Client: A phenylalanine on my target's last helix stands out, with a binder helix lying against it. The target is a GTP-binding protein from Undibacterium, possibly just one domain, and the design is a 65-residue minibinder.

Target: MTDNSTRIALVGCMGIGKTTAIRSVCGTAVTDCDVPNLDTAQHQKETTTVGVEFGEVDLGDGDKLQLYGCPGQERFNFVRSWVLSLSHGVFVMVDVNDRNALEQAASLLTEINDHHTHCVAAILSSRPTTSTQFSSFATKLEHRQGYVTPILQADVRNRQEILEALQVLASMLMFRNSIL

Starting binder: MLEKYEKRAEEVLEKSKEKRKKGENVLVELKNKKGKEYIFILPPNLSDENLKKALMYIMSEIDKQ

The predicted pose of the binder on its target:
Amino acid sequence: MTDNSTRIALVGCMGIGKTTAIRSVCGTAVTDCDVPNLDTAQHQKETTTVGVEFGEVDLGDGDKLQLYGCPGQERFNFVRSWVLSLSHGVFVMVDVNDRNALEQAASLLTEINDHHTHCVAAILSSRPTTSTQFSSFATKLEHRQGYVTPILQADVRNRQEILEALQVLASMLMFRNSIL
Amino acid sequence: MLEKYEKRAEEVLEKSKEKRKKGENVLVELKNKKGKEYIFILPPNLSDENLKKALMYIMSEIDKQ
Repeated sequence: MTDNSTRIALVGCMGIGKTTAIRSVCGTAVTDCDVPNLDTAQHQKETTTVGVEFGEVDLGDGDKLQLYGCPGQERFNFVRSWVLSLSHGVFVMVDVNDRNALEQAASLLTEINDHHTHCVAAILSSRPTTSTQFSSFATKLEHRQGYVTPILQADVRNRQEILEALQVLASMLMFRNSIL
Repeated sequence: MLEKYEKRAEEVLEKSKEKRKKGENVLVELKNKKGKEYIFILPPNLSDENLKKALMYIMSEIDKQ
């Protein structure tokens, strides 16, 4: 039985481009998403200032792509864990020129590989950078475990660039499923 | 169809062999047929056979871009 939805999480700090990426791919319908199937009462969600951004786009032939933007800060790890538990893949979005980016990316990849082995992860460099700085980041990333991890670059305001990055991640998902 | 990537995948496996034996991740740069470069981290815990299959699949998929 074929699942016709693909769910991709976008994880990163404020200003990294999560909202912009969702809008570029899915259009203008980007909203704070109520988190379904939580143990908490639904009305409590209306008082929470932290939410998950959501977008959806039909890919044709009954296939759908769903994007979930979620916070990268440690204090929101419960929300992030819930989103990741529902996701097939995840972009760990980084600014390679941020001095904390290497450590934060490595920590998130470790969290995914330790606790969300169902997810395929990729790094997405979403802020302006040079090819030298991008390559230096990729070489220095201290991730030692996991699955094949793409390290990609996209201007999230450019729909075609973000769609190309999504296609690479989707291909990794399809390959992983084919070898099991 | 994937067989045309086999020699390139074997070359990547051979170049990465020493780092993978040490338990290190391997950074690979691959170009598609249009010359666009992609970067992948290959973990040391995949068998040579599965890594070869993954590389051949990746090469095929980035050529579709």

Consultant: That is the target's Phe175. Nearby, the binder's second strand pairs with the target strand carrying Thr149 and Ile151. Every residue I number above 130 is the target's, and the rest are the binder's. All structures and outcomes here are computed, so real binding may differ.

Client: Predict the consequence of I39Y for target engagement.

Consultant: Probably stronger engagement, making this variant the current lead. Like isoleucine, Tyr39 on the second strand touches Phe134, Ala138 and Ile151 and keeps the backbone pairing with Ile151. It also reaches Ser135, so the ring may cover this helix face better, though contacts shift elsewhere too.

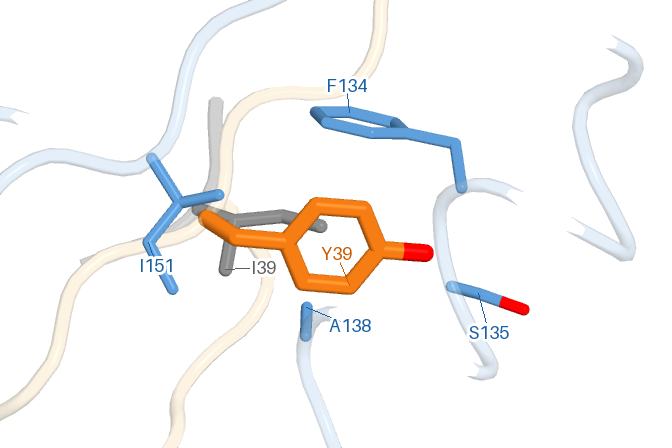
I39Y beside Phe134, Ser135, Ala138 and Ile151, with the old side chain gray, the new one orange and target residues blue. Only one of the repeated predictions is pictured each time, with dashes for its possible hydrogen bonds; some don't hold up in repeat predictions, and the text doesn't count them.

Client: If L27E, Y39F and L46F were added, would binding suffer?

Consultant: Yes, predicted binding suffers badly, and no reliable pose emerges. In the current lead, Leu27 on the first strand rests on Ala138 and Thr139, while loop residue Leu46 meets Tyr147. A charge beside Ala138 could be costly, but its effect can't be separated from losing Tyr39's hydroxyl or enlarging Leu46.

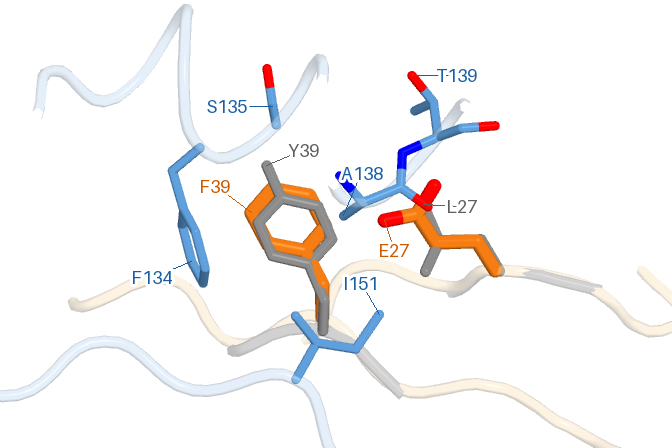
Y39F and L27E overlaid on the earlier pose, near Phe134, Ser135, Ala138, Thr139 and Ile151.

Client: Quick question: does N50D make it bind better?

Consultant: No, it is predicted to bind worse. Asn50, on the second helix, lies against Ile179, whereas aspartate finds no lasting contact. That hydrophobic neighbor presumably tolerates a neutral amide better than a charge.

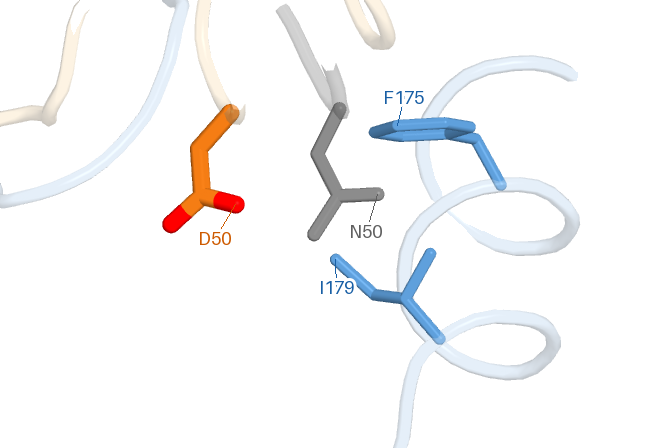
N50D near Phe175 and Ile179.

Client: With F40W, is binding tightened or loosened?

Consultant: Loosened, by the look of the prediction. Phe40 on the second strand sits against Val148, Pro150 and Val168. Tryptophan lets go of Val148, suggesting the larger ring fits less well, despite new polar bonds to Glu142 elsewhere.

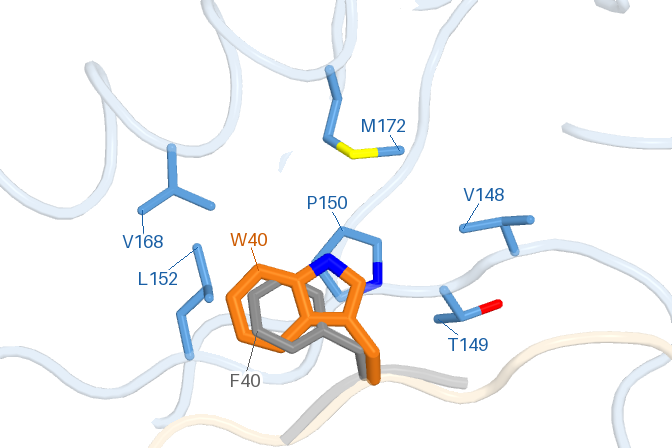
F40W among Val148, Pro150, Val168 and Met172.

Client: Say what P43L does to the interaction.

Consultant: It is expected to loosen it drastically, leaving no dependable pose. Pro43, just past the second strand, nestles against Gly146, Tyr147 and Val148. Its compact, rigid ring probably shapes the binder's loop to match the target's.

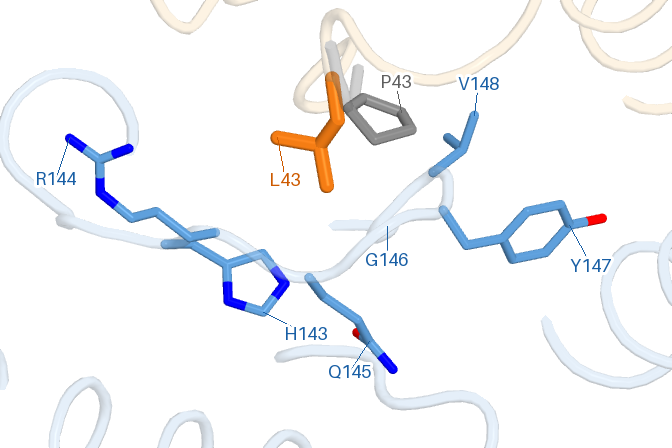
P43L beside the loop containing Gly146, Tyr147 and Val148.

Client: What would you predict for F40H?

Consultant: Probably weaker engagement. Histidine keeps Val148 and Pro150 but loses Val168, and Glu61's hydrogen bond to Ser171 also goes. With both a larger and a smaller, more polar ring faring worse, phenylalanine seems well matched to this greasy patch.

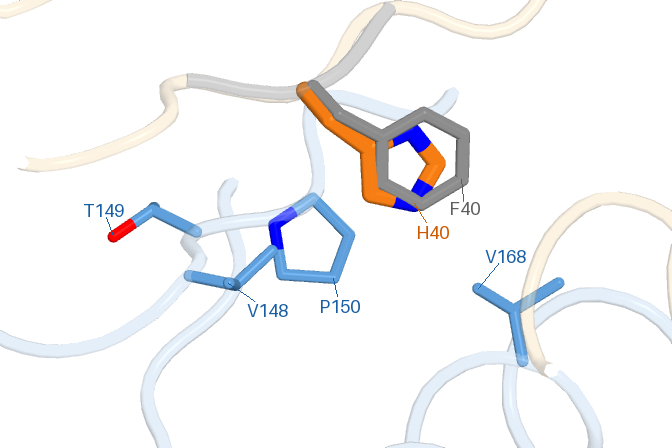
F40H near Val148, Pro150 and Val168.

Client: Would binding suffer with L27W?

Consultant: Yes, heavily, in the model. Tryptophan retains leucine's contacts with Ala138 and Thr139 and adds Leu141, but Leu46 leaves Tyr147 and Asn50 leaves Ile179. The bulky ring may nudge the binder out of place, though the contacts don't fully explain so large a drop.

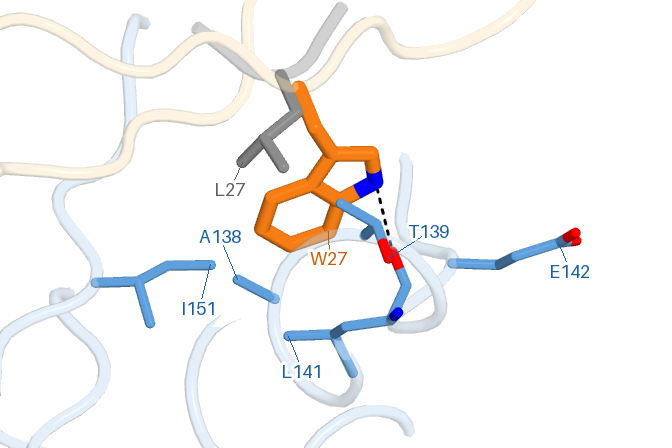
L27W against Ala138, Thr139 and Leu141.

Client: Does Q65M make it bind better?

Consultant: No, predicted binding stays about the same, so we keep the current lead. The binder's last residue trades glutamine's contact with Glu164 for methionine's with Gln167 and Val168, apparently an even exchange.

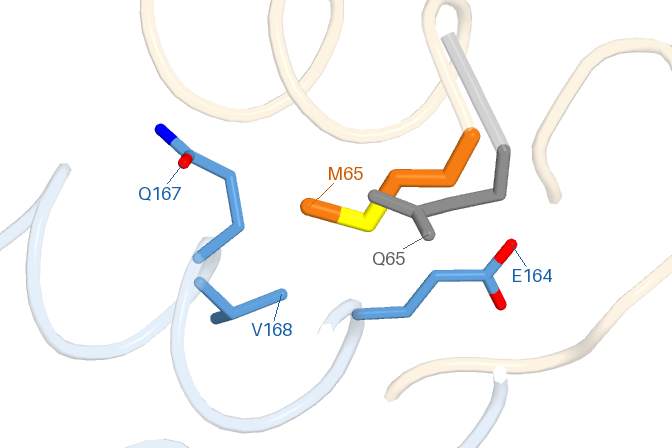
Q65M near Glu164, Gln167 and Val168.

Client: With I41D, P43L and I58K together, is binding tightened or loosened?

Consultant: Greatly loosened, the model suggests, with no credible pose. In the current lead, Ile41 touches His143, Thr149 and Ile151, and Ile58 on the second helix meets Met172. Charges would suit those packing roles poorly, but P43L alone already loses the pose, so their share is unknown.

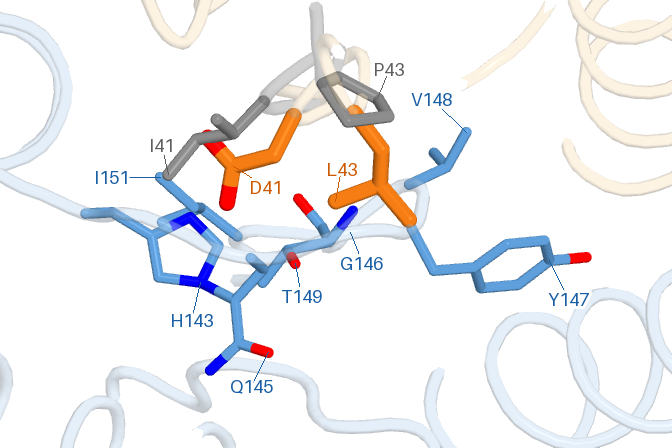
I41D and P43L overlaid on the earlier pose, near Gly146, Tyr147, Val148, Thr149 and Ile151.

Client: Say what Y39N, I62G and Q65R do together.

Consultant: They are predicted to loosen the interaction severely, and the binder finds no convincing placement. Asparagine removes the ring covering Phe134 and Ala138. Glycine may destabilize the second helix where Ile62 grazes Val168, and arginine replaces the glutamine against Glu164. No single mutation can be blamed.

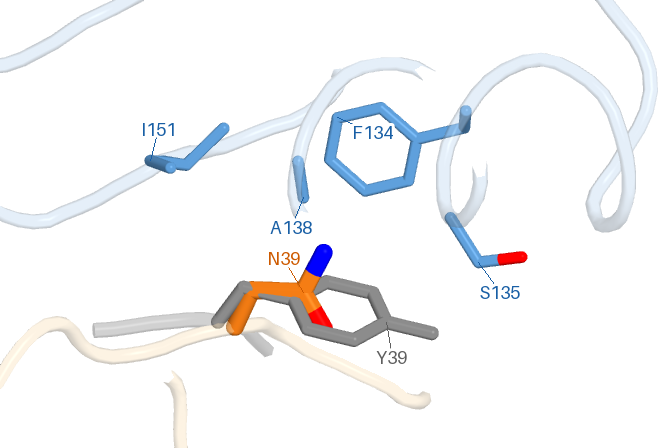
Y39N overlaid on the earlier pose, beside Phe134, Ser135, Ala138 and Ile151.

Client: Predict the consequence of Q65E.

Consultant: Probably much weaker engagement. Glutamine rests on Glu164, while glutamate only brushes it and Gln160. Since neutral methionine is tolerated here, repulsion between the two acids is a plausible cause.

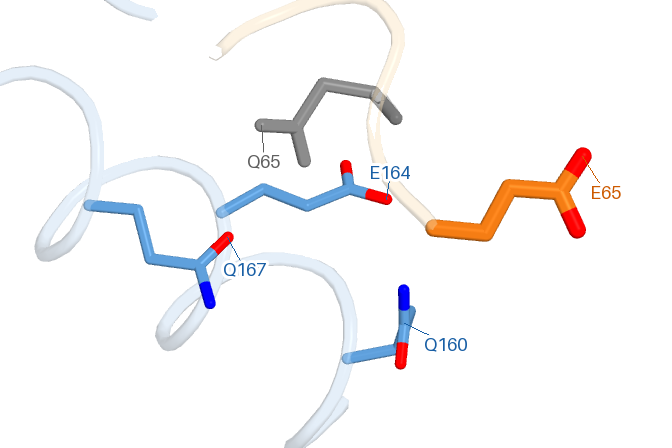
Q65E near Gln160, Glu164 and Gln167.

Client: If L27M, K36L and I62V were made, would binding suffer?

Consultant: No, predicted binding improves, and this variant becomes the current lead. Met27 keeps Ala138 and Thr139 and reaches Glu142, which also gains a salt bridge from Lys19. On the second strand, Lys36's salt bridge with Glu164 gives way to Leu36 lying on Gln153. Val62 skims Val168 as isoleucine does. This comparison can't divide the credit.

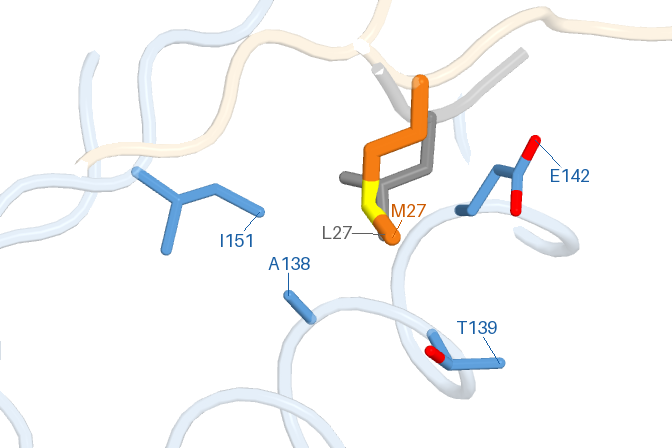
L27M beside Ala138, Thr139 and Glu142.

Client: Does I41N make it bind better?

Consultant: No, it is predicted to bind far worse, with no trustworthy pose. Ile41 now fits among Leu141, Glu142, Gln145, Thr149 and Ile151, while its backbone pairs with Thr149. Asparagine is polar and less suited to strands, so it could undermine both packing and pairing.

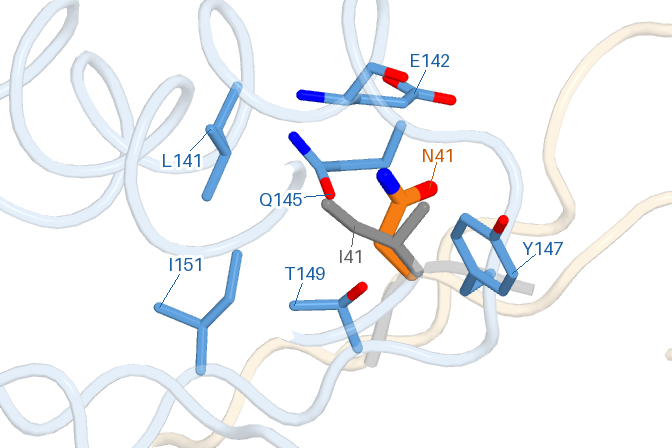
I41N overlaid on the earlier pose, among Leu141, Glu142, Gln145, Thr149 and Ile151.

Client: With Y39D, tightened or loosened?

Consultant: Sharply loosened, going by the prediction. Tyr39 covers Phe134, Ala138 and Ile151 and now hydrogen-bonds to Ser135. With aspartate the binder adopts a different pose, where that residue merely grazes Phe175. A short, charged side chain seems unable to replace the ring on this largely nonpolar surface.

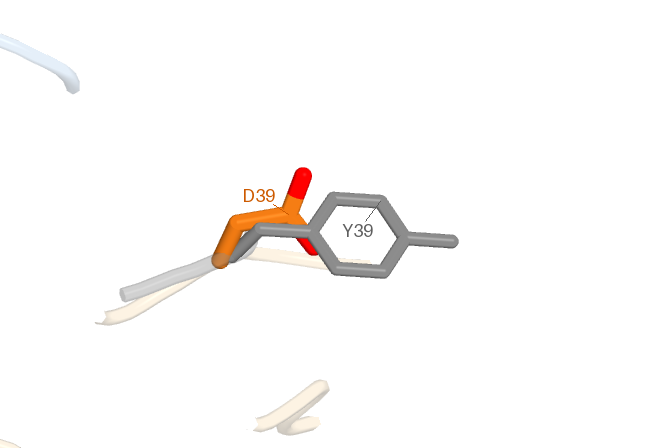
Y39D with the old binder overlaid on the new pose, with no target residue close enough to draw.

Client: Say what K53L does to the interaction.

Consultant: It tightens the modelled interaction, so this variant is now the current lead. Lysine and leucine at this second-helix position both lean on Phe175, but leucine probably makes a better nonpolar partner for the ring. Tyr57 also gains Met174, and Gln65 hydrogen-bonds to Glu164's backbone.

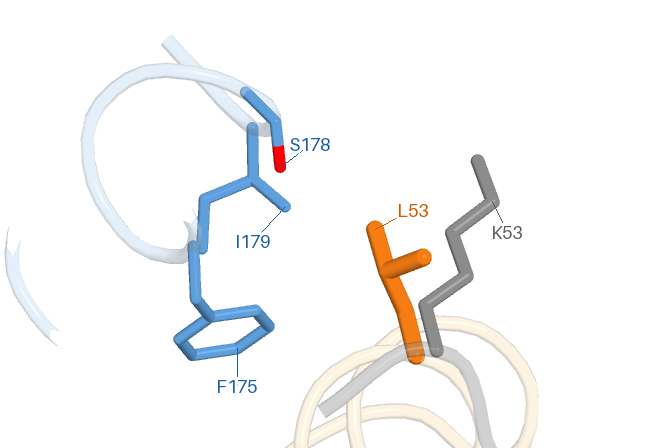
K53L near Phe175, Ser178 and Ile179.

Client: Predict the consequence of M27L.

Consultant: Probably weaker engagement, so Met27 stays. Leucine keeps Ala138 and Glu142, adding a backbone hydrogen bond to the latter, but loses Thr139. Farther away, Leu53 leaves Phe175 and Tyr57 leaves Met174. This isolates a benefit of methionine in this background, perhaps because its flexible chain follows the target helix better.

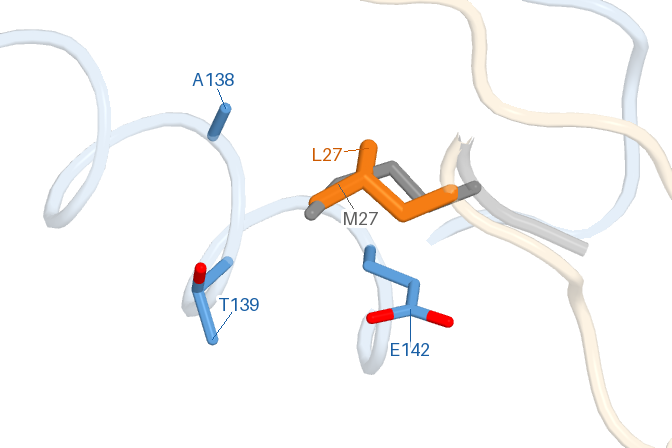
M27L beside Ala138, Thr139 and Glu142.

Client: Which design is best overall?

Consultant: The one carrying L27M, K36L, I39Y, K53L and I62V. It is predicted to bind far better than the start, with a confidently modelled interface.

Final binder: MLEKYEKRAEEVLEKSKEKRKKGENVMVELKNKKGLEYYFILPPNLSDENLKLALMYIMSEVDKQ

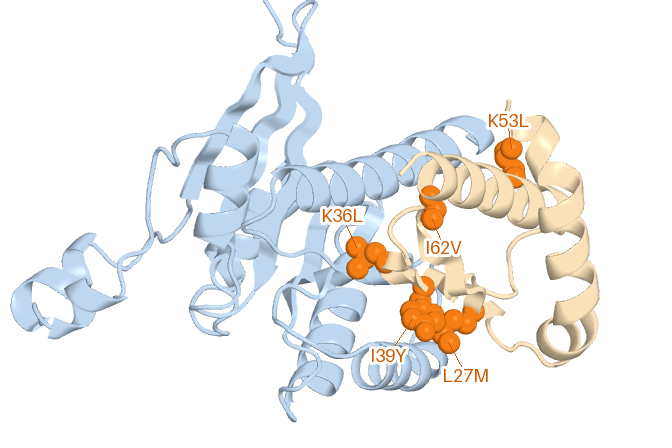
The whole final complex, with the target pale blue, the binder pale orange and side chains changed from the start as orange spheres.

Client: So what does this target want?

Consultant: The predictions favor a strand paired with the target's Thr149 and Ile151, with closely fitted side chains along it. That means tyrosine at 39 over Phe134 and Ser135, phenylalanine at 40 on Pro150 and Val168, and isoleucine at 41 toward Leu141, followed by proline at 43 against the target's loop. They also favor flexible methionine at 27, leucine at 53 against Phe175, and neutral residues at 50 and 65.

They disfavor small polar or acidic replacements at 39 and 41, tryptophan at 27, tryptophan or histidine at 40, leucine at 43, and acids facing Ile179 or Glu164.